Mutating a minibinder against a Vagococcus post-transcriptional regulator

The target is a post-transcriptional regulator from Vagococcus: MREEFNWREKLKLNRKVKQKCKSFHENGYKTVKETDLWGYLLDYRWPRLESLTINEKIKDISVVTFNEFFDYQRIKAQTKAPNLFDWENMEDLL

The starting binder is: SEEEVIRLIDALGSAEARRILYAILREALRLMRLVRDGKVTAKQAEDKLLAFAKKETYDYDPDDAFEVLTELLGYAMDSFEEIANS

All structures and binding outcomes here are computed predictions, not measurements.

1. Up, down, or flat: where does Y58F/F66Y take the starting binder's predicted binding? Result: Down. In the starting design, loop residue Y58 makes a backbone hydrogen bond to target K18, and F66 on helix 4 rests against target L11 and R15. The mutant removes a hydroxyl from one ring and adds one to the other. It cannot be placed reliably on the target, so there are no new contacts to explain the loss. The starting design remains the parent sequence.

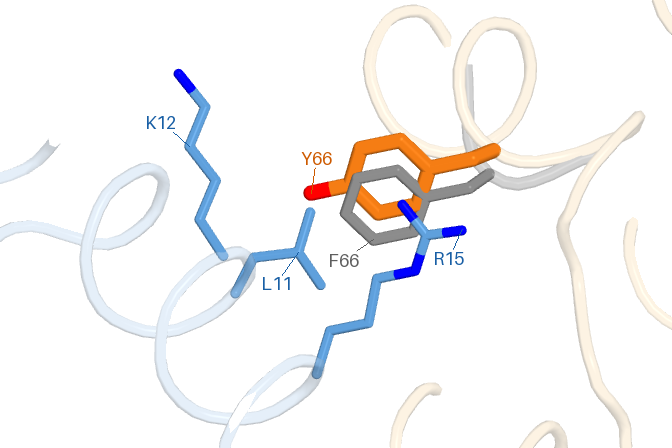
F66Y near target L11, K12 and R15, with the mutant overlaid on the parent's pose, the old side chain gray, the new one orange and target residues blue. Throughout, dashed lines are the polar contacts of just the one model drawn; the text follows the consensus of the predictions, so the two can differ.

2. How is predicted binding affected by K54R/D59R? Result: Negatively. K54 on helix 3 lies against target N14 and forms a salt bridge with target E91, while D59 in the loop has no consistent partner. The mutant's binding position is uncertain. Added positive charge may suit this lysine- and arginine-rich site poorly, but that is an inference. Neither mutation is kept.

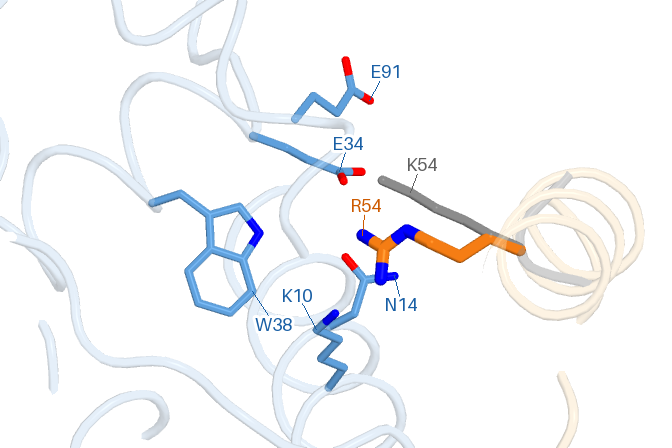
K54R overlaid on the parent's pose, near target K10, N14, E34 and E91.

3. Would Y60F/P62V/L73W be expected to bind any differently from the parent sequence? Result: Yes, more weakly. Loop residues Y60 and P62 only graze target K18 and R15, respectively, whereas L73 on helix 4 sits against target W7 and L11. No dependable arrangement emerges for the mutant. Tryptophan may be too bulky here, or losing proline may reshape the loop. The parent sequence stands.

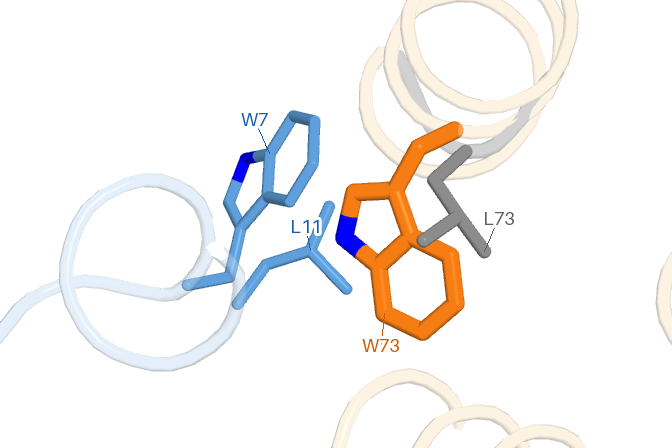
L73W overlaid on the parent's pose, beside target W7 and L11.

4. Does Y58D/F66Y/T70E send predicted binding up, down, or nowhere? Result: Up. On helix 4, T70 hardly reaches target W7 and L11, but the longer E70 lies against L11 and forms a salt bridge with target R8. Y66 keeps the ring's contact with target R15, though not with L11. D58 gives up the backbone hydrogen bond to target K18 and sits near the like charge of target E34, which now pairs with binder K54. The new salt bridges plausibly outweigh these costs, although no mutation is tested alone. All three enter the parent sequence.

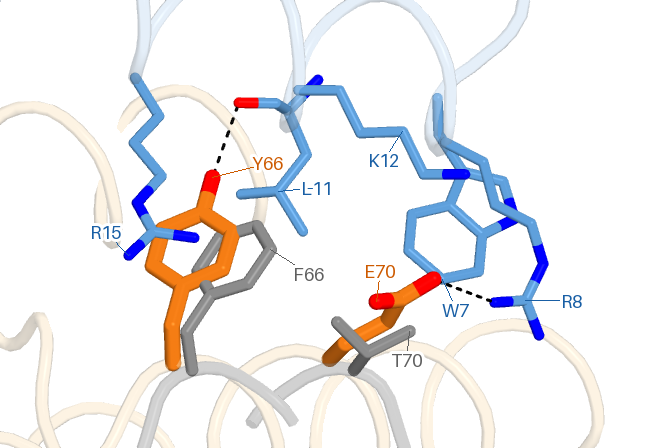
F66Y and T70E with target W7, R8, L11, K12 and R15.

5. How does E46T/Y66F affect modelled binding? Result: Negatively. E46 on helix 3 leans on target W7, and the shorter threonine loses that contact. F66 touches target L11 and K12 as well as R15. Elsewhere, binder E70 gains a salt bridge to target K12 and binder K43 is no longer close to the like-charged target K10, but binder K54 loses its bridge to target E34. Reduced cover of W7 may contribute to the decline despite the gains. The mutant is set aside.

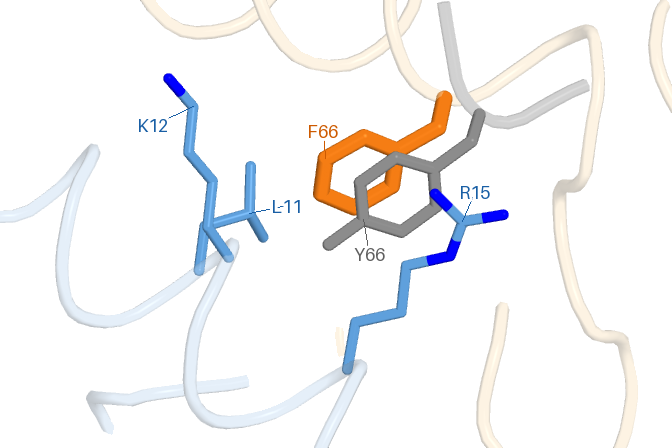
Y66F with target L11, K12 and R15.

6. Would K54Y/L73M change how the binder is predicted to hold the target? Result: Yes, it is expected to bind more strongly. Y54 gives up lysine's salt bridge with target E34, keeps the contact with target N14 and reaches target L11. M73 stays on target W7 but leaves L11, which binder L69 now meets. Nonpolar packing around L11 appears to be worth more than the lost charge pair. Both mutations are carried forward.

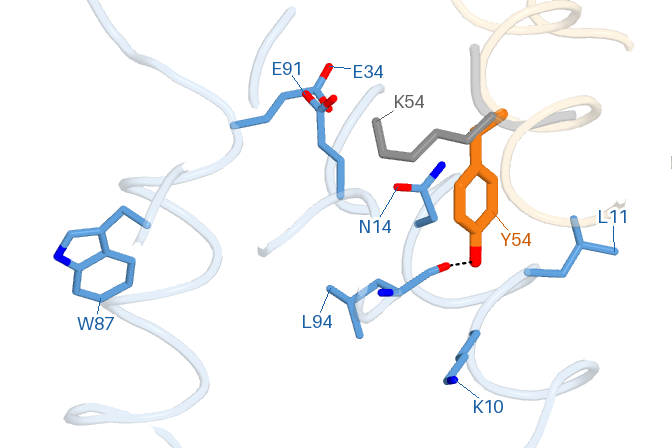
K54Y among target residues including K10, L11, N14 and E34.

7. Up, down, or flat: what does K43M/G74F do to predicted binding? Result: Down, by a lot. K43 on helix 3 sits near target K10, so methionine removes a possible repulsion. G74 on helix 4 just brushes target W7, and phenylalanine puts a large ring where there was no side chain. The mutant has no reliable docked position. Crowding of W7 is a reasonable guess, and neither mutation is retained.

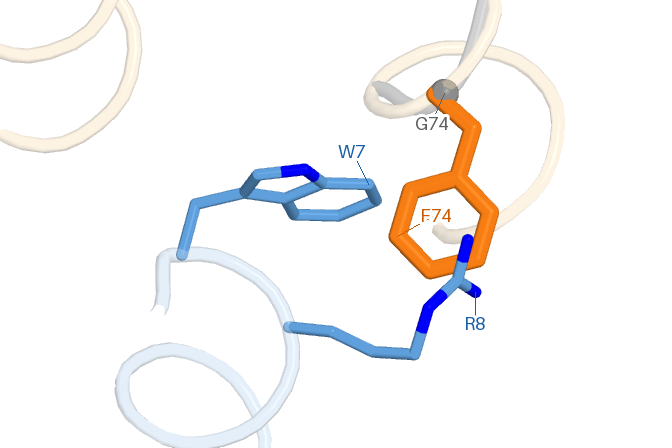
G74F overlaid on the parent's pose, beside target W7 and R8.

8. How does computed binding respond to L50M/D61H? Result: Negatively. On helix 3, M50 extends leucine's contact with target W7 to target K10 and L11. In the loop, however, H61 loses both the aspartate's salt bridge with target R15 and its hydrogen bond to target Q19. Binder Y54 also slips off L11, and binder Y66 loses a hydrogen bond to that residue's backbone. The extra packing apparently cannot repay these losses, and the parent sequence is unchanged.

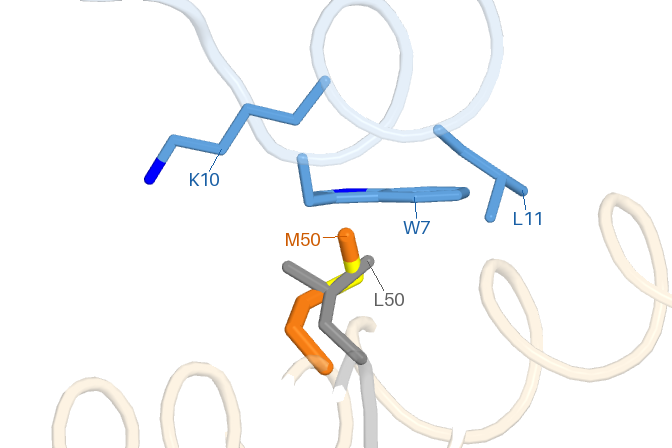
L50M with target W7, K10 and L11.

9. Would K43Y/L50Y/Y54T be predicted to bind any differently from the parent sequence? Result: Yes, far more weakly. All three positions lie on helix 3, where K43 is near target K10, L50 meets target W7, and Y54 covers target L11 and N14. The mutant's placement is too uncertain to assign contacts. A bulky ring at 50 and a short polar side chain at 54 could each spoil the fit. None of the three is kept.

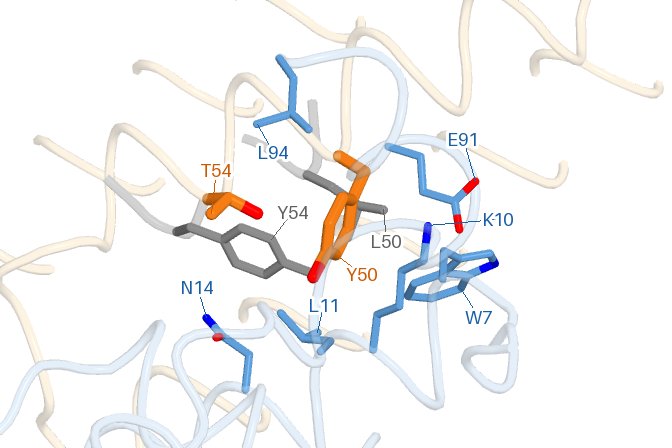
Y54T and L50Y with target residues including W7, K10, L11 and N14.

10. How is predicted binding affected by D59E/D63N? Result: It isn't, really. Loop residue D59 only skims target K22, and E59 finds no lasting partner. On helix 4, D63 forms a salt bridge with target R15, which N63 replaces with a hydrogen bond. A neutral polar group seems sufficient here, perhaps because binder D61 still offers R15 a negative charge. The parent sequence keeps both aspartates.

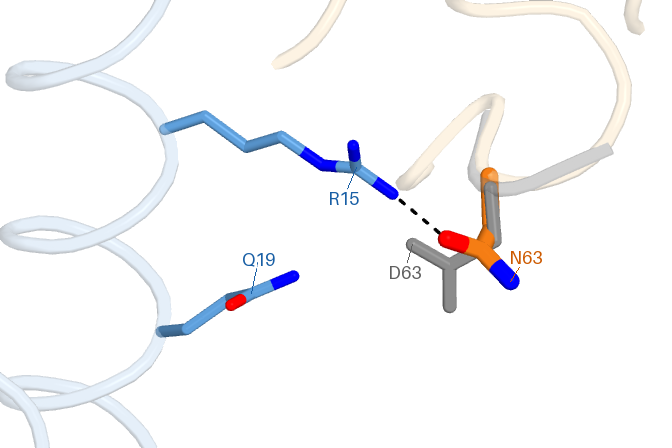
D63N with target R15 and Q19.

11. Is predicted binding up, down, or flat with L50S/Y66F? Result: Down. The small, polar S50 loses leucine's contact with target W7. F66 still lies against target L11 and R15 and adds target K12, but without a hydroxyl it cannot hydrogen bond to the L11 backbone. Like mutant 5, this one removes a W7 contact and that hydroxyl together, so their effects cannot be separated. It is not carried forward.

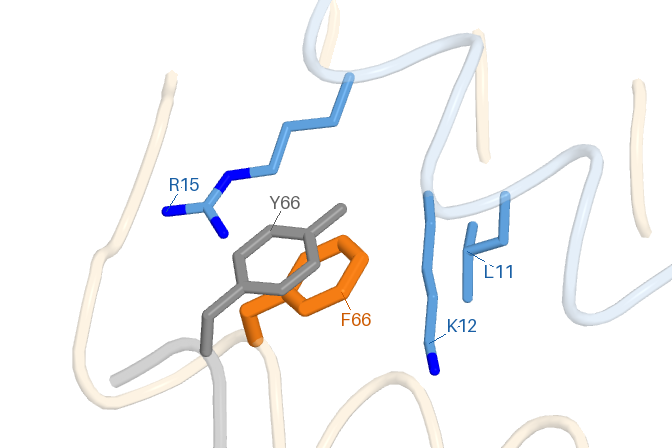
Y66F beside target L11, K12 and R15.

12. Would D58N/M77N make any difference to expected binding? Result: No, essentially none. D58 has both a salt bridge with target K18 and a like-charged neighbour in target E34. Neutral N58 scarcely meets either, so the lost attraction and lost repulsion may cancel. On helix 4, N77 contacts target W7 as methionine does. Binder L50 shifts from W7 to target K10 and L11, while binder E70 picks up W7. The parent sequence stays as it is.

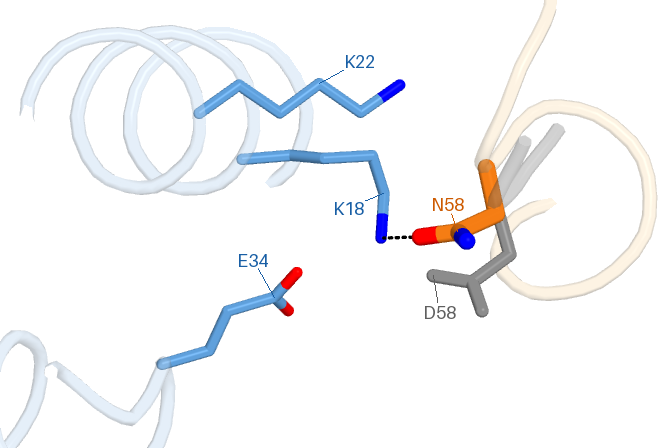
D58N with target K18, K22 and E34.

13. Up, down, or flat: which way does modelled binding go with Y54A/D58Y? Result: Down. Alanine is too short to keep the contacts Y54 makes with target L11 and N14. Y58 sheds the repulsion from target E34 but also the salt bridge with target K18, and only grazes the two. Binder Y66 loses its hydrogen bond to the L11 backbone as well. Lost packing at 54 is a likely contributor, and both mutations are dropped.

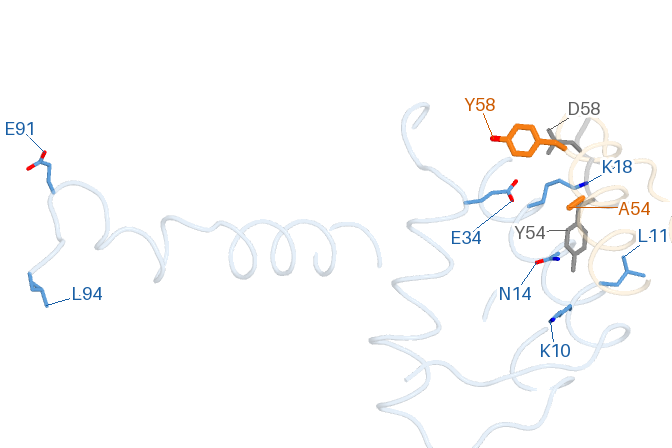
Y54A and D58Y with target residues including L11, N14, K18 and E34.

14. How does E46L/G74L affect predicted binding? Result: Very negatively. In the parent sequence, E46 rests on target W7 and G74 lies at the edge of contact with it. With two leucines, no trustworthy complex emerges. This mutant and mutant 7 both enlarge position 74 and both fall sharply, which suggests there is little room beside W7, though each carries a second mutation. E46 and G74 stay.

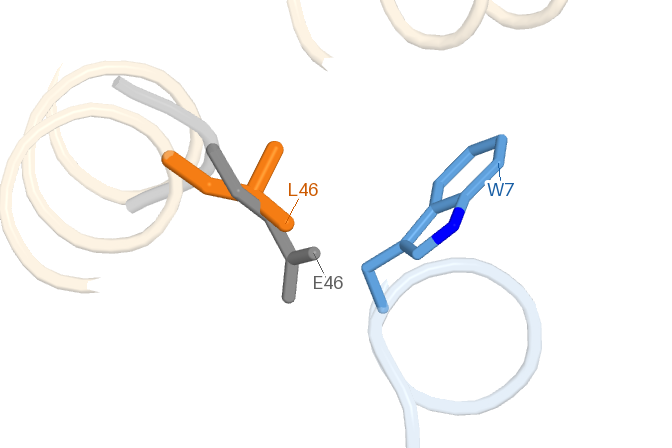
E46L overlaid on the parent's pose, beside target W7.

15. Would Y54L/P62S be expected to bind any differently from the parent sequence? Result: Yes, far more strongly. L54 touches target L11 and N14, just as tyrosine does. In the loop, P62 has no regular contact, and S62 only brushes target R15. Binder L50 gains contact with target K10, and binder Y66 moves its hydrogen bond from the L11 backbone to target K18. These modest changes do not fully explain so large a gain. Leucine may fit more snugly, or serine may let the loop relax. Both join the parent sequence.

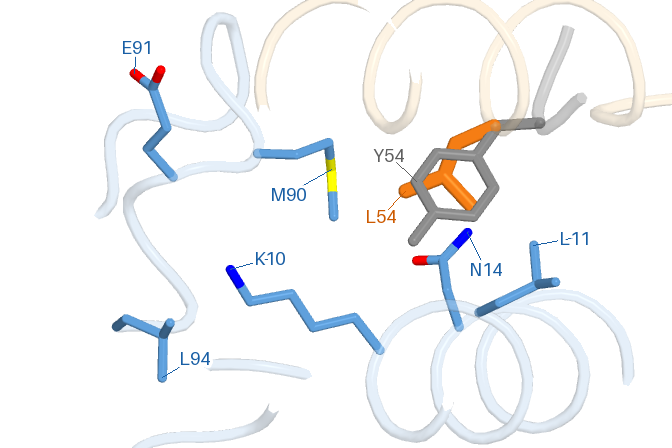
Y54L among target residues including K10, L11 and N14.

16. Up, down, or flat: how does L54E/S62R/L69F affect predicted binding? Result: Down, steeply. E54 hydrogen bonds to target N14 and pairs with target K18, but it leaves target L11 and sits near the negative target E34. R62 loses serine's faint contact with target R15, while F69 on helix 4 stays on L11. Binder D58 gains a salt bridge to K18, and binder M73 reaches L11. Against that, binder L50 loses target K10, binder T57 loses its backbone hydrogen bond to K18, and binder D61 loses its packing against R15. New charge pairs seem a poor trade for the earlier fit, and the mutant is not kept.

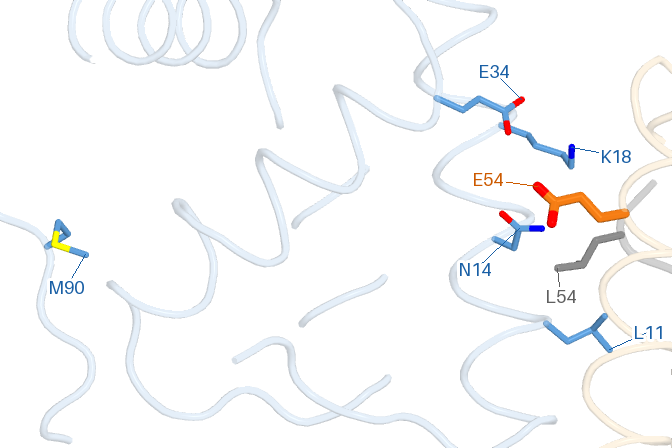
L54E with target L11, N14, K18, E34 and M90.

The best design is mutant 15, which differs from the start by K54L/Y58D/P62S/F66Y/T70E/L73M. It is predicted to bind far better than the starting binder, and its interface is modelled with confidence.

Its sequence is: SEEEVIRLIDALGSAEARRILYAILREALRLMRLVRDGKVTAKQAEDKLLAFALKETDDYDSDDAYEVLEELMGYAMDSFEEIANS

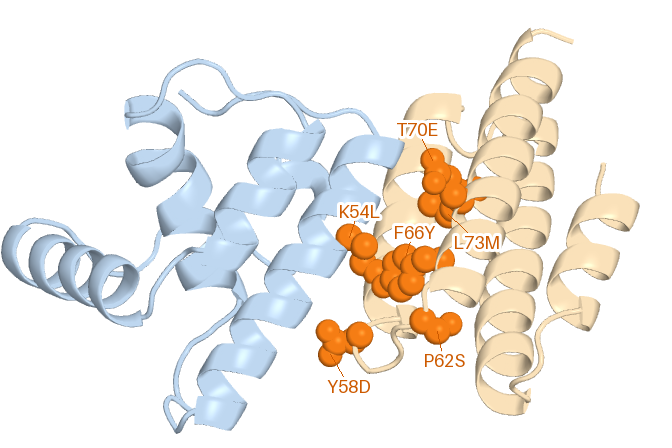
The whole final complex, with the target pale blue, the binder pale orange and the side chains that differ from the start as orange spheres.

What, then, does this target want from a binder? Every mutant changes several residues, so each preference is an inference. The predictions favor close cover of target W7 by binder E46, L50, E70, M73 and M77, and of target L11 by binder L54, Y66 and L69. Position 54 does best with a substantial hydrophobic side chain, especially leucine in the company of S62. Leucine suits 50 and flexible methionine suits 73, while 77 appears to tolerate asparagine.

Around this core, the predictions favor acidic or polar partners for the target's basic side chains: glutamate at 70 for target R8, aspartate at 61 for target R15 and nearby Q19, and hydrogen bonds from T57 and Y66 to target K18. Either aspartate or asparagine seems to serve at 58 and 63.

The predictions disfavor mutants that put bulk in place of binder G74, place large rings at 50 or 73, replace D61, or trade the packing at 46, 50 or 54 for very short side chains. Extra salt bridges do not appear to make up for a poorer fit around target W7 and L11.